The binder covers an exposed stretch of β-sheet, along with the neighbouring helix and loops, on a RimJ/RimL family protein N-acetyltransferase from Propionibacterium cyclohexanicum. It is a 63-residue minibinder whose first strand pairs with the edge of that sheet while its helices lie against the face. All structures and changes in binding described here are computed predictions rather than measurements.

Target sequence: MARILADPALYAYIDDTPLDEEQLAARYESQTSRWDSATTKWRNWVVRLKPAQCAIGYVQATIEPHECILAWVINPQWQGNGYATEAALGVIEQTYAQLGITRFSSTIDRRNAPSRGVAQHLGMAIAAERCGTEDYWTMDME

Starting binder: SLDVVVVDFPADATEAEMRREFRRALRAEGLLPPGDESDGPMTPELEEIFERLLAEIERARAQ

Backbone model:
């Protein structure tokens, strides 16, 4: 059922005007991203630095019905430029827009000062201590 | 200026399936050389990113 509804060609003329390729992709993702209930999903993004046209890191999400748990890594040669924060913000905005999830979190080792800095710049705050030396950081889009 | 390229995997994907999807997604976005349809190794930089992603997924699955 869902695969039939996900066919972009079926939605090419939903309005009186043809959709461009980007609009079709957004429509397809919106209709195929329906949340099925209690399942946990993983999503990954490769971070691209557009001037260099190269991959510089990744963002990963563990997506639950009401929470998106993030991890981010920027390769060492690209660190210190705010790229992790910029990439994570893009992921947060995309995930909120596509899935309606408003809570974003990350579990970060206390010794990981760069990642703690990223969480702070995203507007996260520590909500709980977790597993040994890790803290649970969280924010809400609302 | 940067952007993010989505690479989704099925929840039960094997490493080989994840590598194949990683390559497909990156090639579609111009991050891999055109014409490379193999399942073999990627560039060292992309292999490192893939290996780190895989390690994070395996860590999450163990929890």
């Amino acid at each position: 059922m869902a695969r039939i509804l996900a066919d972009p060609a079926l939605y090419a003329y939903i309005d009186d005007t043809p959709l461009d390729e980007e609009q079709l992709a957004a429509r397809y993702e919106s209709q195929t991203s329906r949340w099925d209930s209690a399942t946990t999903k993983w999503r990954n993004w490769v971070v691209r630095l557009k001037p260099a046209q190269c991959a510089i890191g990744y963002v990963q999400a563990t997506i639950e019905p009401h929470e998106c748990i993030l991890a981010w890594v920027i390769n060492p040669q690209w660190q210190g430029n705010g790229y992790a924060t910029e990439a994570a913000l893009g992921v947060i905005e995309q995930t909120y827009a596509q899935l309606g999830i408003t809570r974003f979190s990350s579990t970060i080792d206390r010794r990981n000062a760069p990642s703690r800095g990223v969480a702070q710049h995203l507007g996260m705050a520590i909500a709980a201590e977790r597993c040994g030396t890790e803290d649970y950081w969280t924010m809400d889009m609302e | 200026s940067l952007d993010v390229v989505v690479v989704d995997f099925p929840a039960d994907a094997t490493e080989a399936e994840m590598r194949r999807e990683f390559r497909r997604a990156l090639r579609a976005e111009g991050l891999l050389p055109p014409g490379d349809e193999s399942d073999g190794p990627m560039t060292p930089e992309l292999e490192e990113i893939f290996e780190r992603l895989l390690a994070e997924i395996e860590r999450a699955r163990a929890q």

The first candidate combines V6L and R52Q. Val6, on the binder's strand, rests against target Arg43 and Trp45, and Arg52, in its second helix, lies against target Tyr58 and Val73. Modelled in complex with the target, this variant is seemingly a much stronger binder, and it becomes the best design so far. Leu6 keeps the same partners, while Gln52 retains only Tyr58. Leucine may cover the tryptophan better, or a neutral side chain may sit more easily beside the tyrosine, but the two effects cannot be separated.

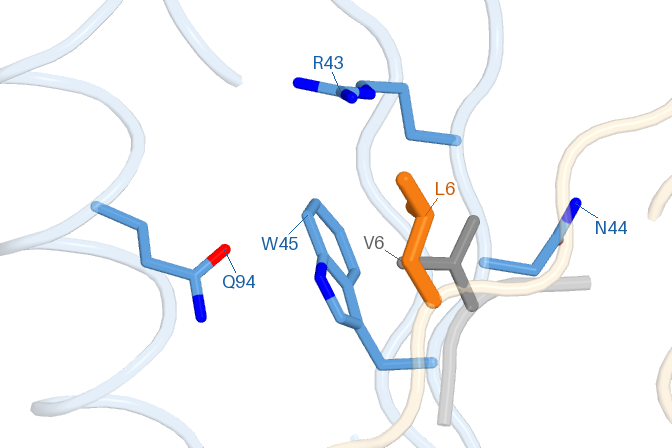
V6L beside target Arg43, Asn44 and Trp45, with the old side chain in gray, the new one in orange and target residues in blue. In every panel, a dashed line is a polar contact in that particular model; the discussion ignores those that don't recur across predictions.

L2D changes the start of the binder's strand, where Leu2 nestles among target Val47, Leu49, Tyr83, Glu86 and Ala87. The predicted grip loosens sharply, and leucine stays. No reliable binding pose emerges, probably because aspartate brings a negative charge into a largely hydrophobic pocket bordered by a glutamate.

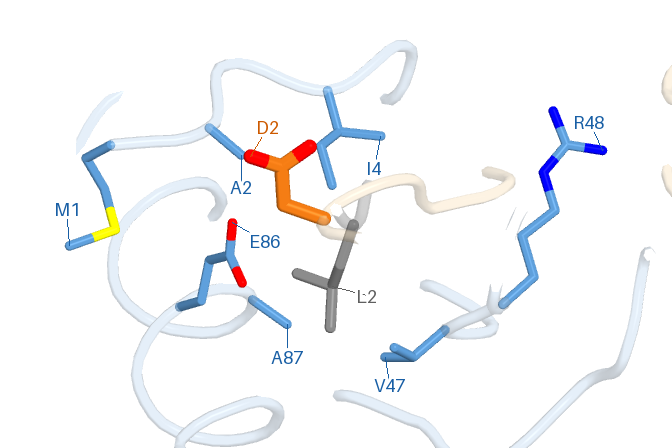
L2D with target Val47, Arg48, Glu86 and Ala87.

I57V shortens Ile57 in the binder's second helix, which only grazes target Asn44 and Gln60. Computed binding deteriorates, so the substitution is dropped. Valine grazes Gln60 alone and the binder shifts position. Such faint contacts do little to explain the loss.

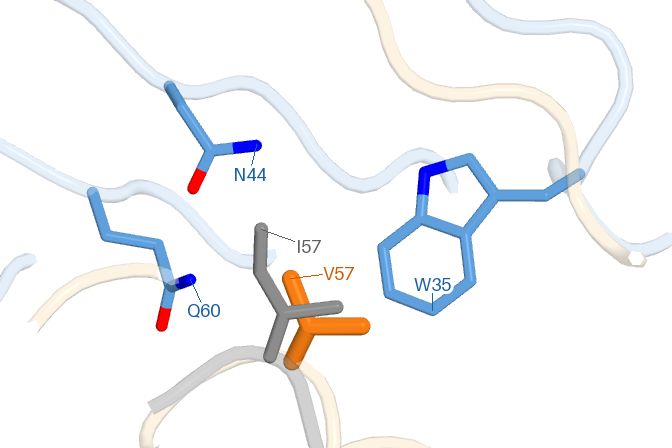
I57V with target Trp35, Asn44 and Gln60.

A60D replaces an alanine near the end of that helix, resting on target Trp42. If it were made, binding would be expected to stay about the same, and alanine is retained. The aspartate brushes target Trp42, Gln60 and Thr62, and presumably keeps its charge in water at the rim of the interface.

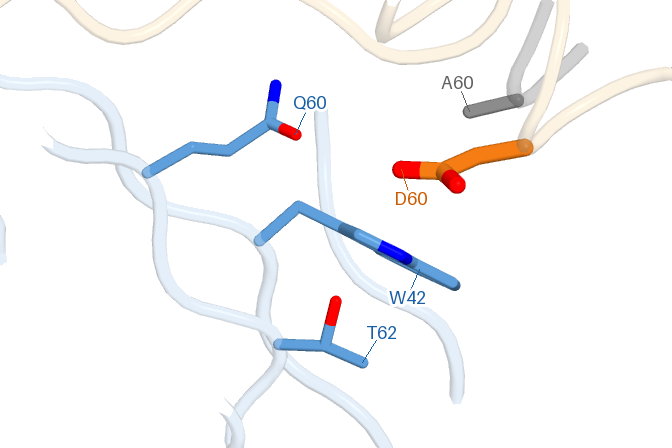
A60D with target Trp42, Gln60 and Thr62.

The next candidate pairs D3N with L46E. Binder Asp3 makes a backbone hydrogen bond and a salt bridge with target Arg48 and leans on Lys50, while binder Leu46, in the second helix, skims target Ala55. We'd expect binding far weaker than that of the best design so far, and neither substitution is kept. The variant has no dependable placement on the target. Neutralising the partner of Arg48 could be responsible, as could charging a hydrophobic helix position.

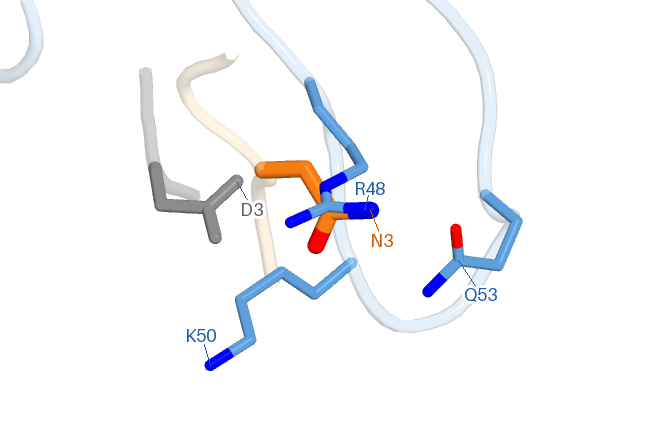
D3N, with the variant laid onto the earlier design's pose, near target Arg48, Lys50 and Gln53.

L2I puts an isomer of leucine into the pocket formed by target Val47, Leu49, Tyr83, Glu86 and Ala87. The modelled variant seems no different as a binder, so Leu2 remains. Isoleucine keeps those contacts and adds packing against target Arg48 and a backbone hydrogen bond to Glu86. Binder Asp3 also gains a salt bridge to target Arg27, and binder Val4 reaches target Tyr28 and Gln31. The extra contacts bring no evident advantage, and the pocket appears to accept either hydrophobic shape.

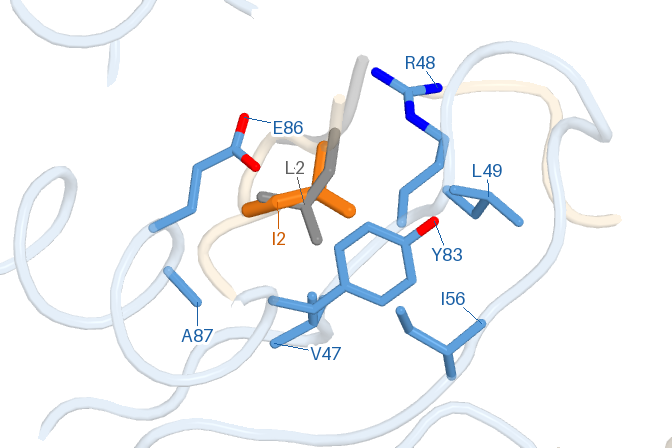
L2I, with the old binder laid onto the new pose, among target Val47, Leu49, Tyr83, Glu86 and Ala87.

I49H alters the binder's second helix where Ile49 lies across target Ala55, Gly57 and Tyr58. The grip is predicted to slacken greatly, and isoleucine is kept. No convincing complex forms in the model. Alanine and glycine leave a shallow patch on the sheet, which likely suits an aliphatic side chain better than a polar ring.

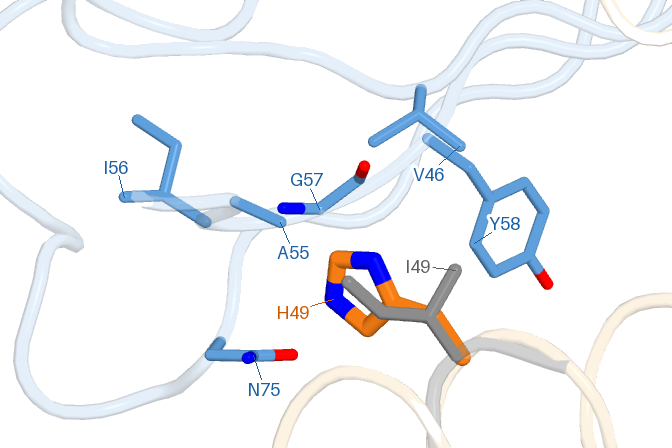
I49H, with the variant laid onto the earlier design's pose, over target Val46, Ala55, Gly57 and Tyr58.

D3Q and V7M both fall on the binder's strand. Asp3 is paired with target Arg48 through backbone and charge, and Val7 hydrogen-bonds through its backbone to target Asn44. Predicted binding deteriorates severely, and the pair is discarded. The pose becomes uncertain. Glutamine cannot form the salt bridge, and methionine favours a strand less than valine does, so either may contribute.

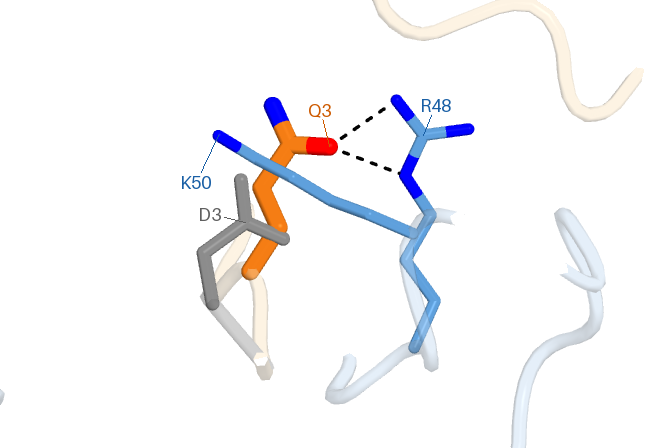
D3Q beside target Arg48 and Lys50.

E29R comes together with I49V. Glu29, in the binder's first helix, has a salt bridge and a backbone hydrogen bond to target Arg48, and binder Ile49 covers the patch around target Gly57. With both made, binding would probably be badly compromised, according to the prediction, so neither goes forward. The binder finds no settled position. Arginine facing arginine should be repulsive and valine would cover less of the patch, though their shares in the loss are unknown.

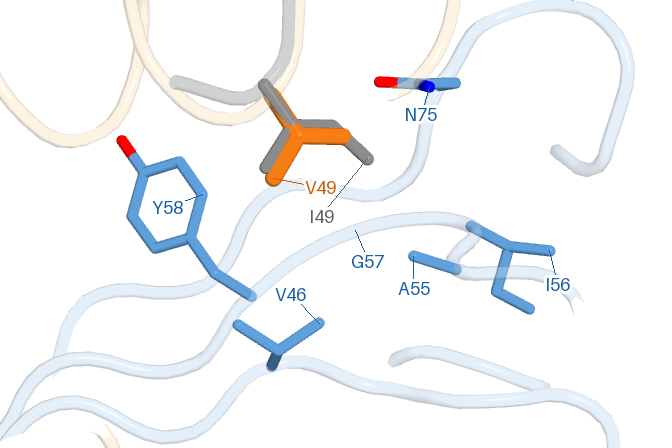
I49V over target Val46, Ala55, Gly57 and Tyr58.

V7H changes only the binder valine whose backbone pairs with target Asn44. We'd expect much weaker binding than for the best design so far, and Val7 stays. There is no trustworthy pose to inspect. Since the original contacts run through the backbone, valine's role may be indirect, with its β-branched side chain holding the strand in shape for pairing.

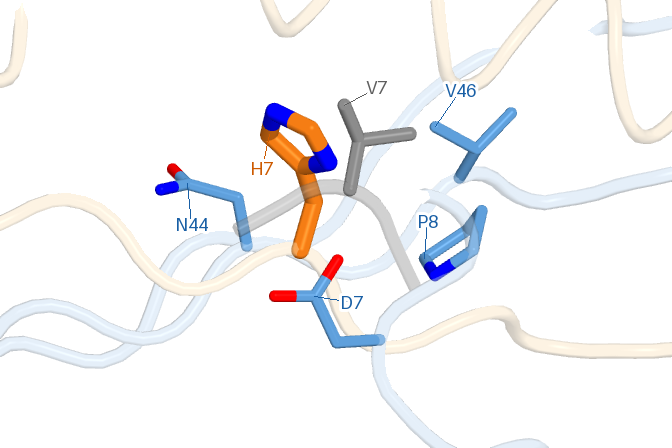
V7H near target Asp7, Pro8, Asn44 and Val46.

Another candidate joins L2I with L6D. Binder Leu2 occupies the pocket by target Tyr83, and binder Leu6 lies on target Arg43 and Trp45. In the modelled complex the variant seems to bind about as well, and both leucines are retained. Ile2 again fills the pocket, while Asp6 stays against Trp45 and forms a salt bridge with Arg43. Binder Asp8 loses its own bridge to that arginine and binder Val7 loses a hydrogen bond to target Asn44, so gains and losses plausibly cancel.

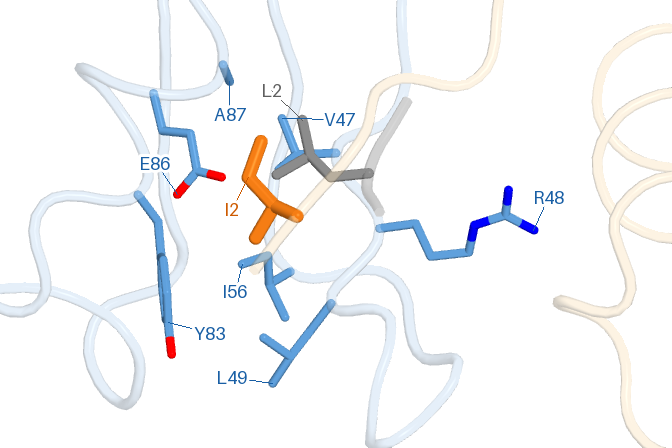
L2I among target Val47, Leu49, Tyr83, Glu86 and Ala87.

S1N, G30S and L31R all lie in binder loops. Ser1 pairs its backbone with target Lys50, Gly30 has no lasting contact, and Leu31 sits against target Arg48 and Cys54. The computed grip loosens markedly, and none is adopted. Asn1 keeps the backbone bond, but Ser30 only brushes target Arg48 and Gln53, and Arg31 only Gln53. The binder shifts, gaining a backbone hydrogen bond to target Glu86 while losing interactions with target Arg43, Asn44 and Tyr58. A positive charge in place of leucine beside Arg48 is a plausible cause, although it is not isolated here.

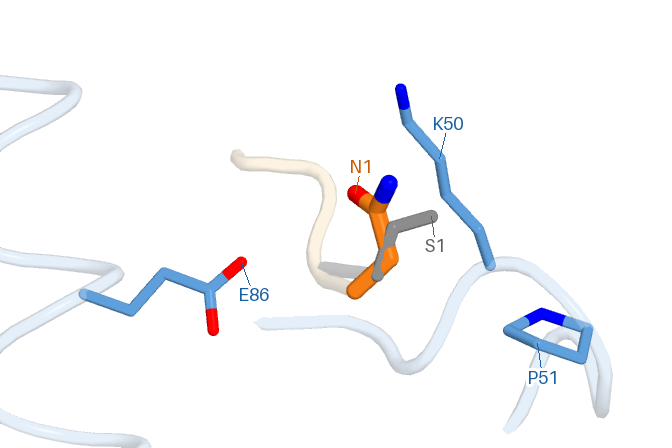
S1N with target Lys50, Pro51 and Glu86.

E56R reverses a charge in the binder's second helix, where Glu56 hydrogen-bonds to target Tyr58 and lies against both Tyr58 and Gln60. Predicted binding improves, making this the best design so far. Arg56 keeps the packing and hydrogen-bonds to Gln60, while binder Gln52 picks up a hydrogen bond to Tyr58. Arginine's length probably lets it lie along the aromatic ring and still reach a polar partner.

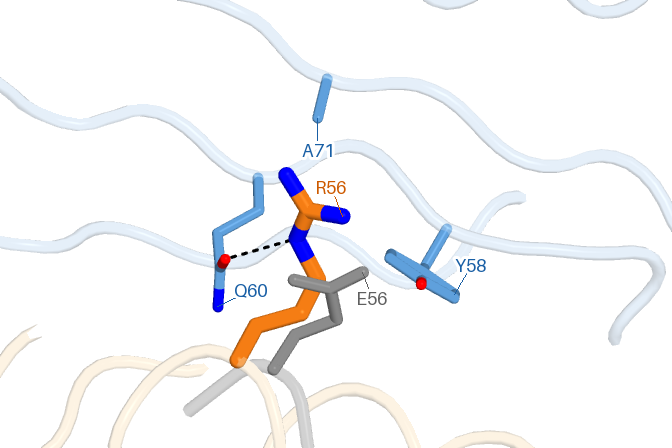
E56R with target Tyr58, Gln60 and Ala71.

I57V is now made alongside binder Arg56, trimming the isoleucine that skims target Asn44 and Gln60. Binding would be expected to suffer, and Ile57 is kept. Valine has no steady contact with the target, and the pose moves again. The repeat suggests that isoleucine helps seat the helix in a way its direct contacts do not reveal.

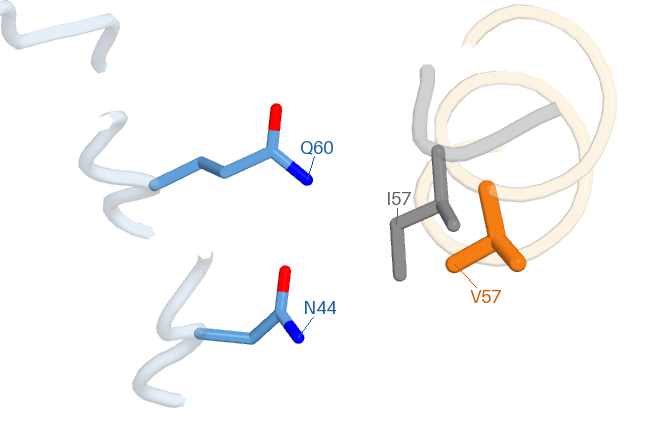
I57V with target Asn44 and Gln60.

D3E lengthens the acidic binder residue that bridges to target Arg48 and leans on Lys50. We'd expect binding on par with the best design so far, which is left unchanged. Glu3 forms salt bridges with both basic residues, and in the shifted pose binder Arg61 meets target Trp42. However, binder Glu29 loses its bridge to Arg48 and binder Val4 leaves target Val91, which may offset the gains.

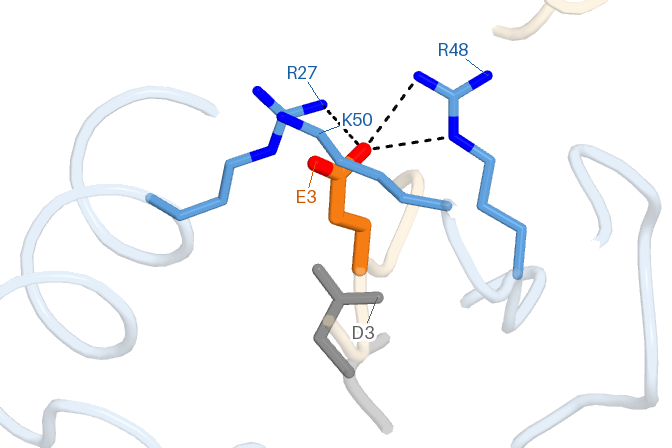
D3E with target Arg27, Arg48 and Lys50.

L2Q and L46F replace the binder leucines that respectively fill the pocket by target Tyr83 and skim target Ala55. As modelled, the variant seems a far weaker binder, and it is set aside. Gln2 hydrogen-bonds to target Glu86 and still touches Val47, but gives up Leu49, Tyr83 and Ala87, while Phe46 settles onto Ala55. The binder shifts, gaining contacts with target Val47 and Trp42 and losing others with target Val46, Cys54 and Val91. A poorly filled pocket would agree with L2D, though the bulky phenylalanine may also matter.

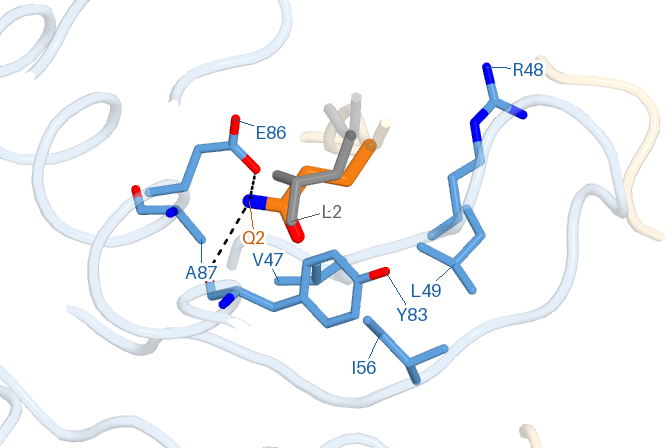
L2Q among target Val47, Leu49, Tyr83, Glu86 and Ala87.

D3E, V4A and L6V change the binder's strand together. Asp3 engages target Arg48 and Lys50, Val4 touches target Trp45, Ala87 and Val91, and Leu6 rests on target Arg43 and Trp45. The predicted grip tightens, and all three enter the best design so far. Glu3 bridges to both Arg48 and Lys50, Ala4 touches only Trp45, and Val6 keeps leucine's partners. The pose shifts so that binder Asp8 meets target Thr40 and binder Phe9 pairs its backbone with target Lys41 and Trp42. Elsewhere, some packing against target Cys54, Ala55 and Trp42 is lost. Smaller side chains may let the strand pair along more of the sheet edge. D3E alone makes little difference, but no single substitution can be credited.

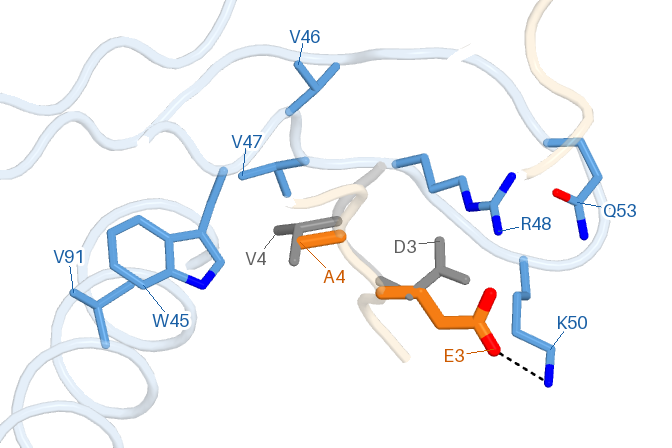
D3E and V4A with target Trp45, Arg48, Lys50 and Val91.

A4E, V5A and L26M span the binder's strand and first helix. Ala4 touches target Trp45, Val5 pairs its backbone with target Val46, and Leu26 presses against that same valine. Computed binding deteriorates steeply, and the candidate is dropped. No well-defined pose remains. A charge crowded against the tryptophan, a poorer strand former and altered helix packing are all possible causes.

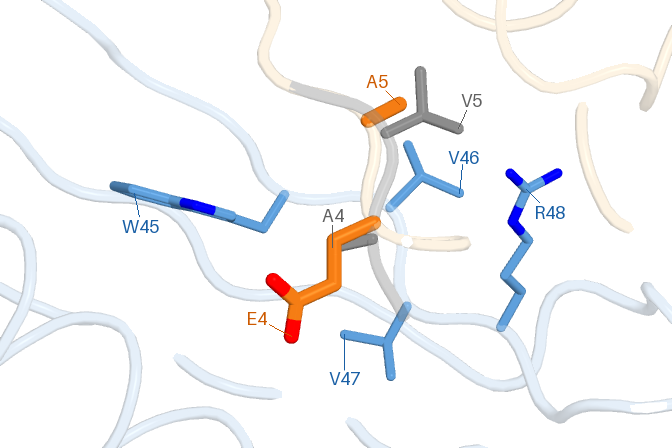
A4E and V5A, with the variant laid onto the earlier design's pose, along target Trp45, Val46, Val47 and Arg48.

V5L and V7I enlarge the binder valines whose backbones pair with target Val46 and Asn44. If both were made, binding is predicted to be compromised, so the valines stay. The pairing survives and binder Phe9 gains contact with Asn44, but binder Leu26 leaves Val46 and binder Glu29 loses its hydrogen bond to target Arg48. The added bulk may push the first helix away from the sheet.

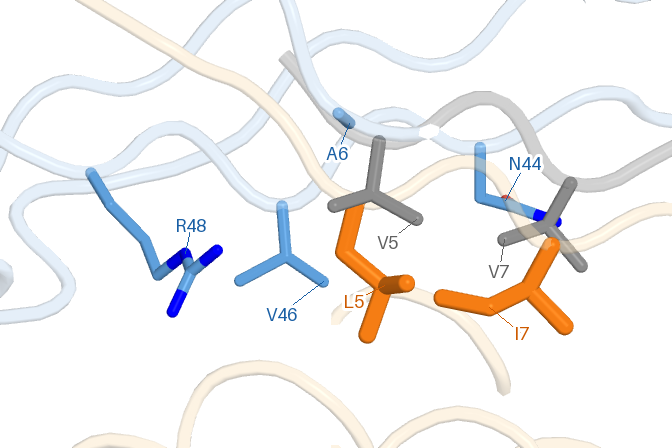
V5L and V7I with target Ala6, Asn44, Val46 and Arg48.

The best design overall carries D3E, V4A, R52Q and E56R, with position 6 back at its original valine. It is predicted to bind far better than the starting binder, and its interface is modelled with confidence.

Final binder: SLEAVVVDFPADATEAEMRREFRRALRAEGLLPPGDESDGPMTPELEEIFEQLLARIERARAQ

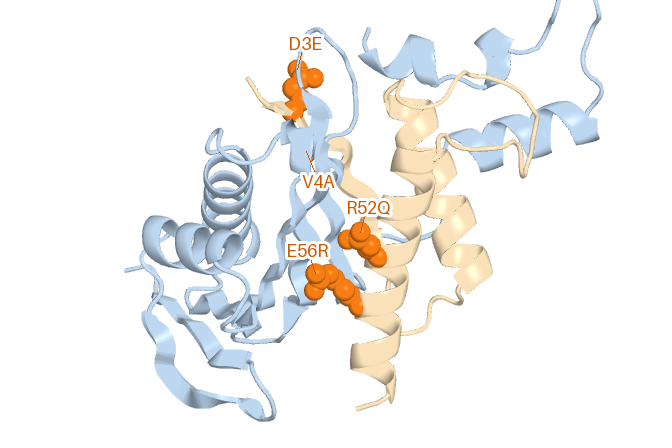
The whole final complex, with the target in pale blue, the binder in pale orange and the side chains that differ from the start as orange spheres.

Against this target, the predictions favour a binder strand that pairs along the sheet edge from target Lys41 to Lys50. Binder position 2 needs a hydrophobic side chain, leucine or isoleucine, for the pocket by target Tyr83. Valine fares best at positions 5 and 7, alanine fits at 4 in the combination tried, and position 6 is tolerant. Around target Arg48 and Lys50, the favoured designs keep acidic residues at binder positions 3 and 29 and leucine at 31, although that evidence comes from combined substitutions.

On the face of the sheet, the predictions favour binder Leu26 against target Val46, isoleucine at binder positions 49 and 57, and binder Arg56, accompanied by Gln52, at target Tyr58 and Gln60. They argue against charged or polar residues at binder position 2, histidine at 7 or 49, a shorter side chain at 57 and, more tentatively, positive charge near target Arg48 or extra bulk at binder positions 5 and 7.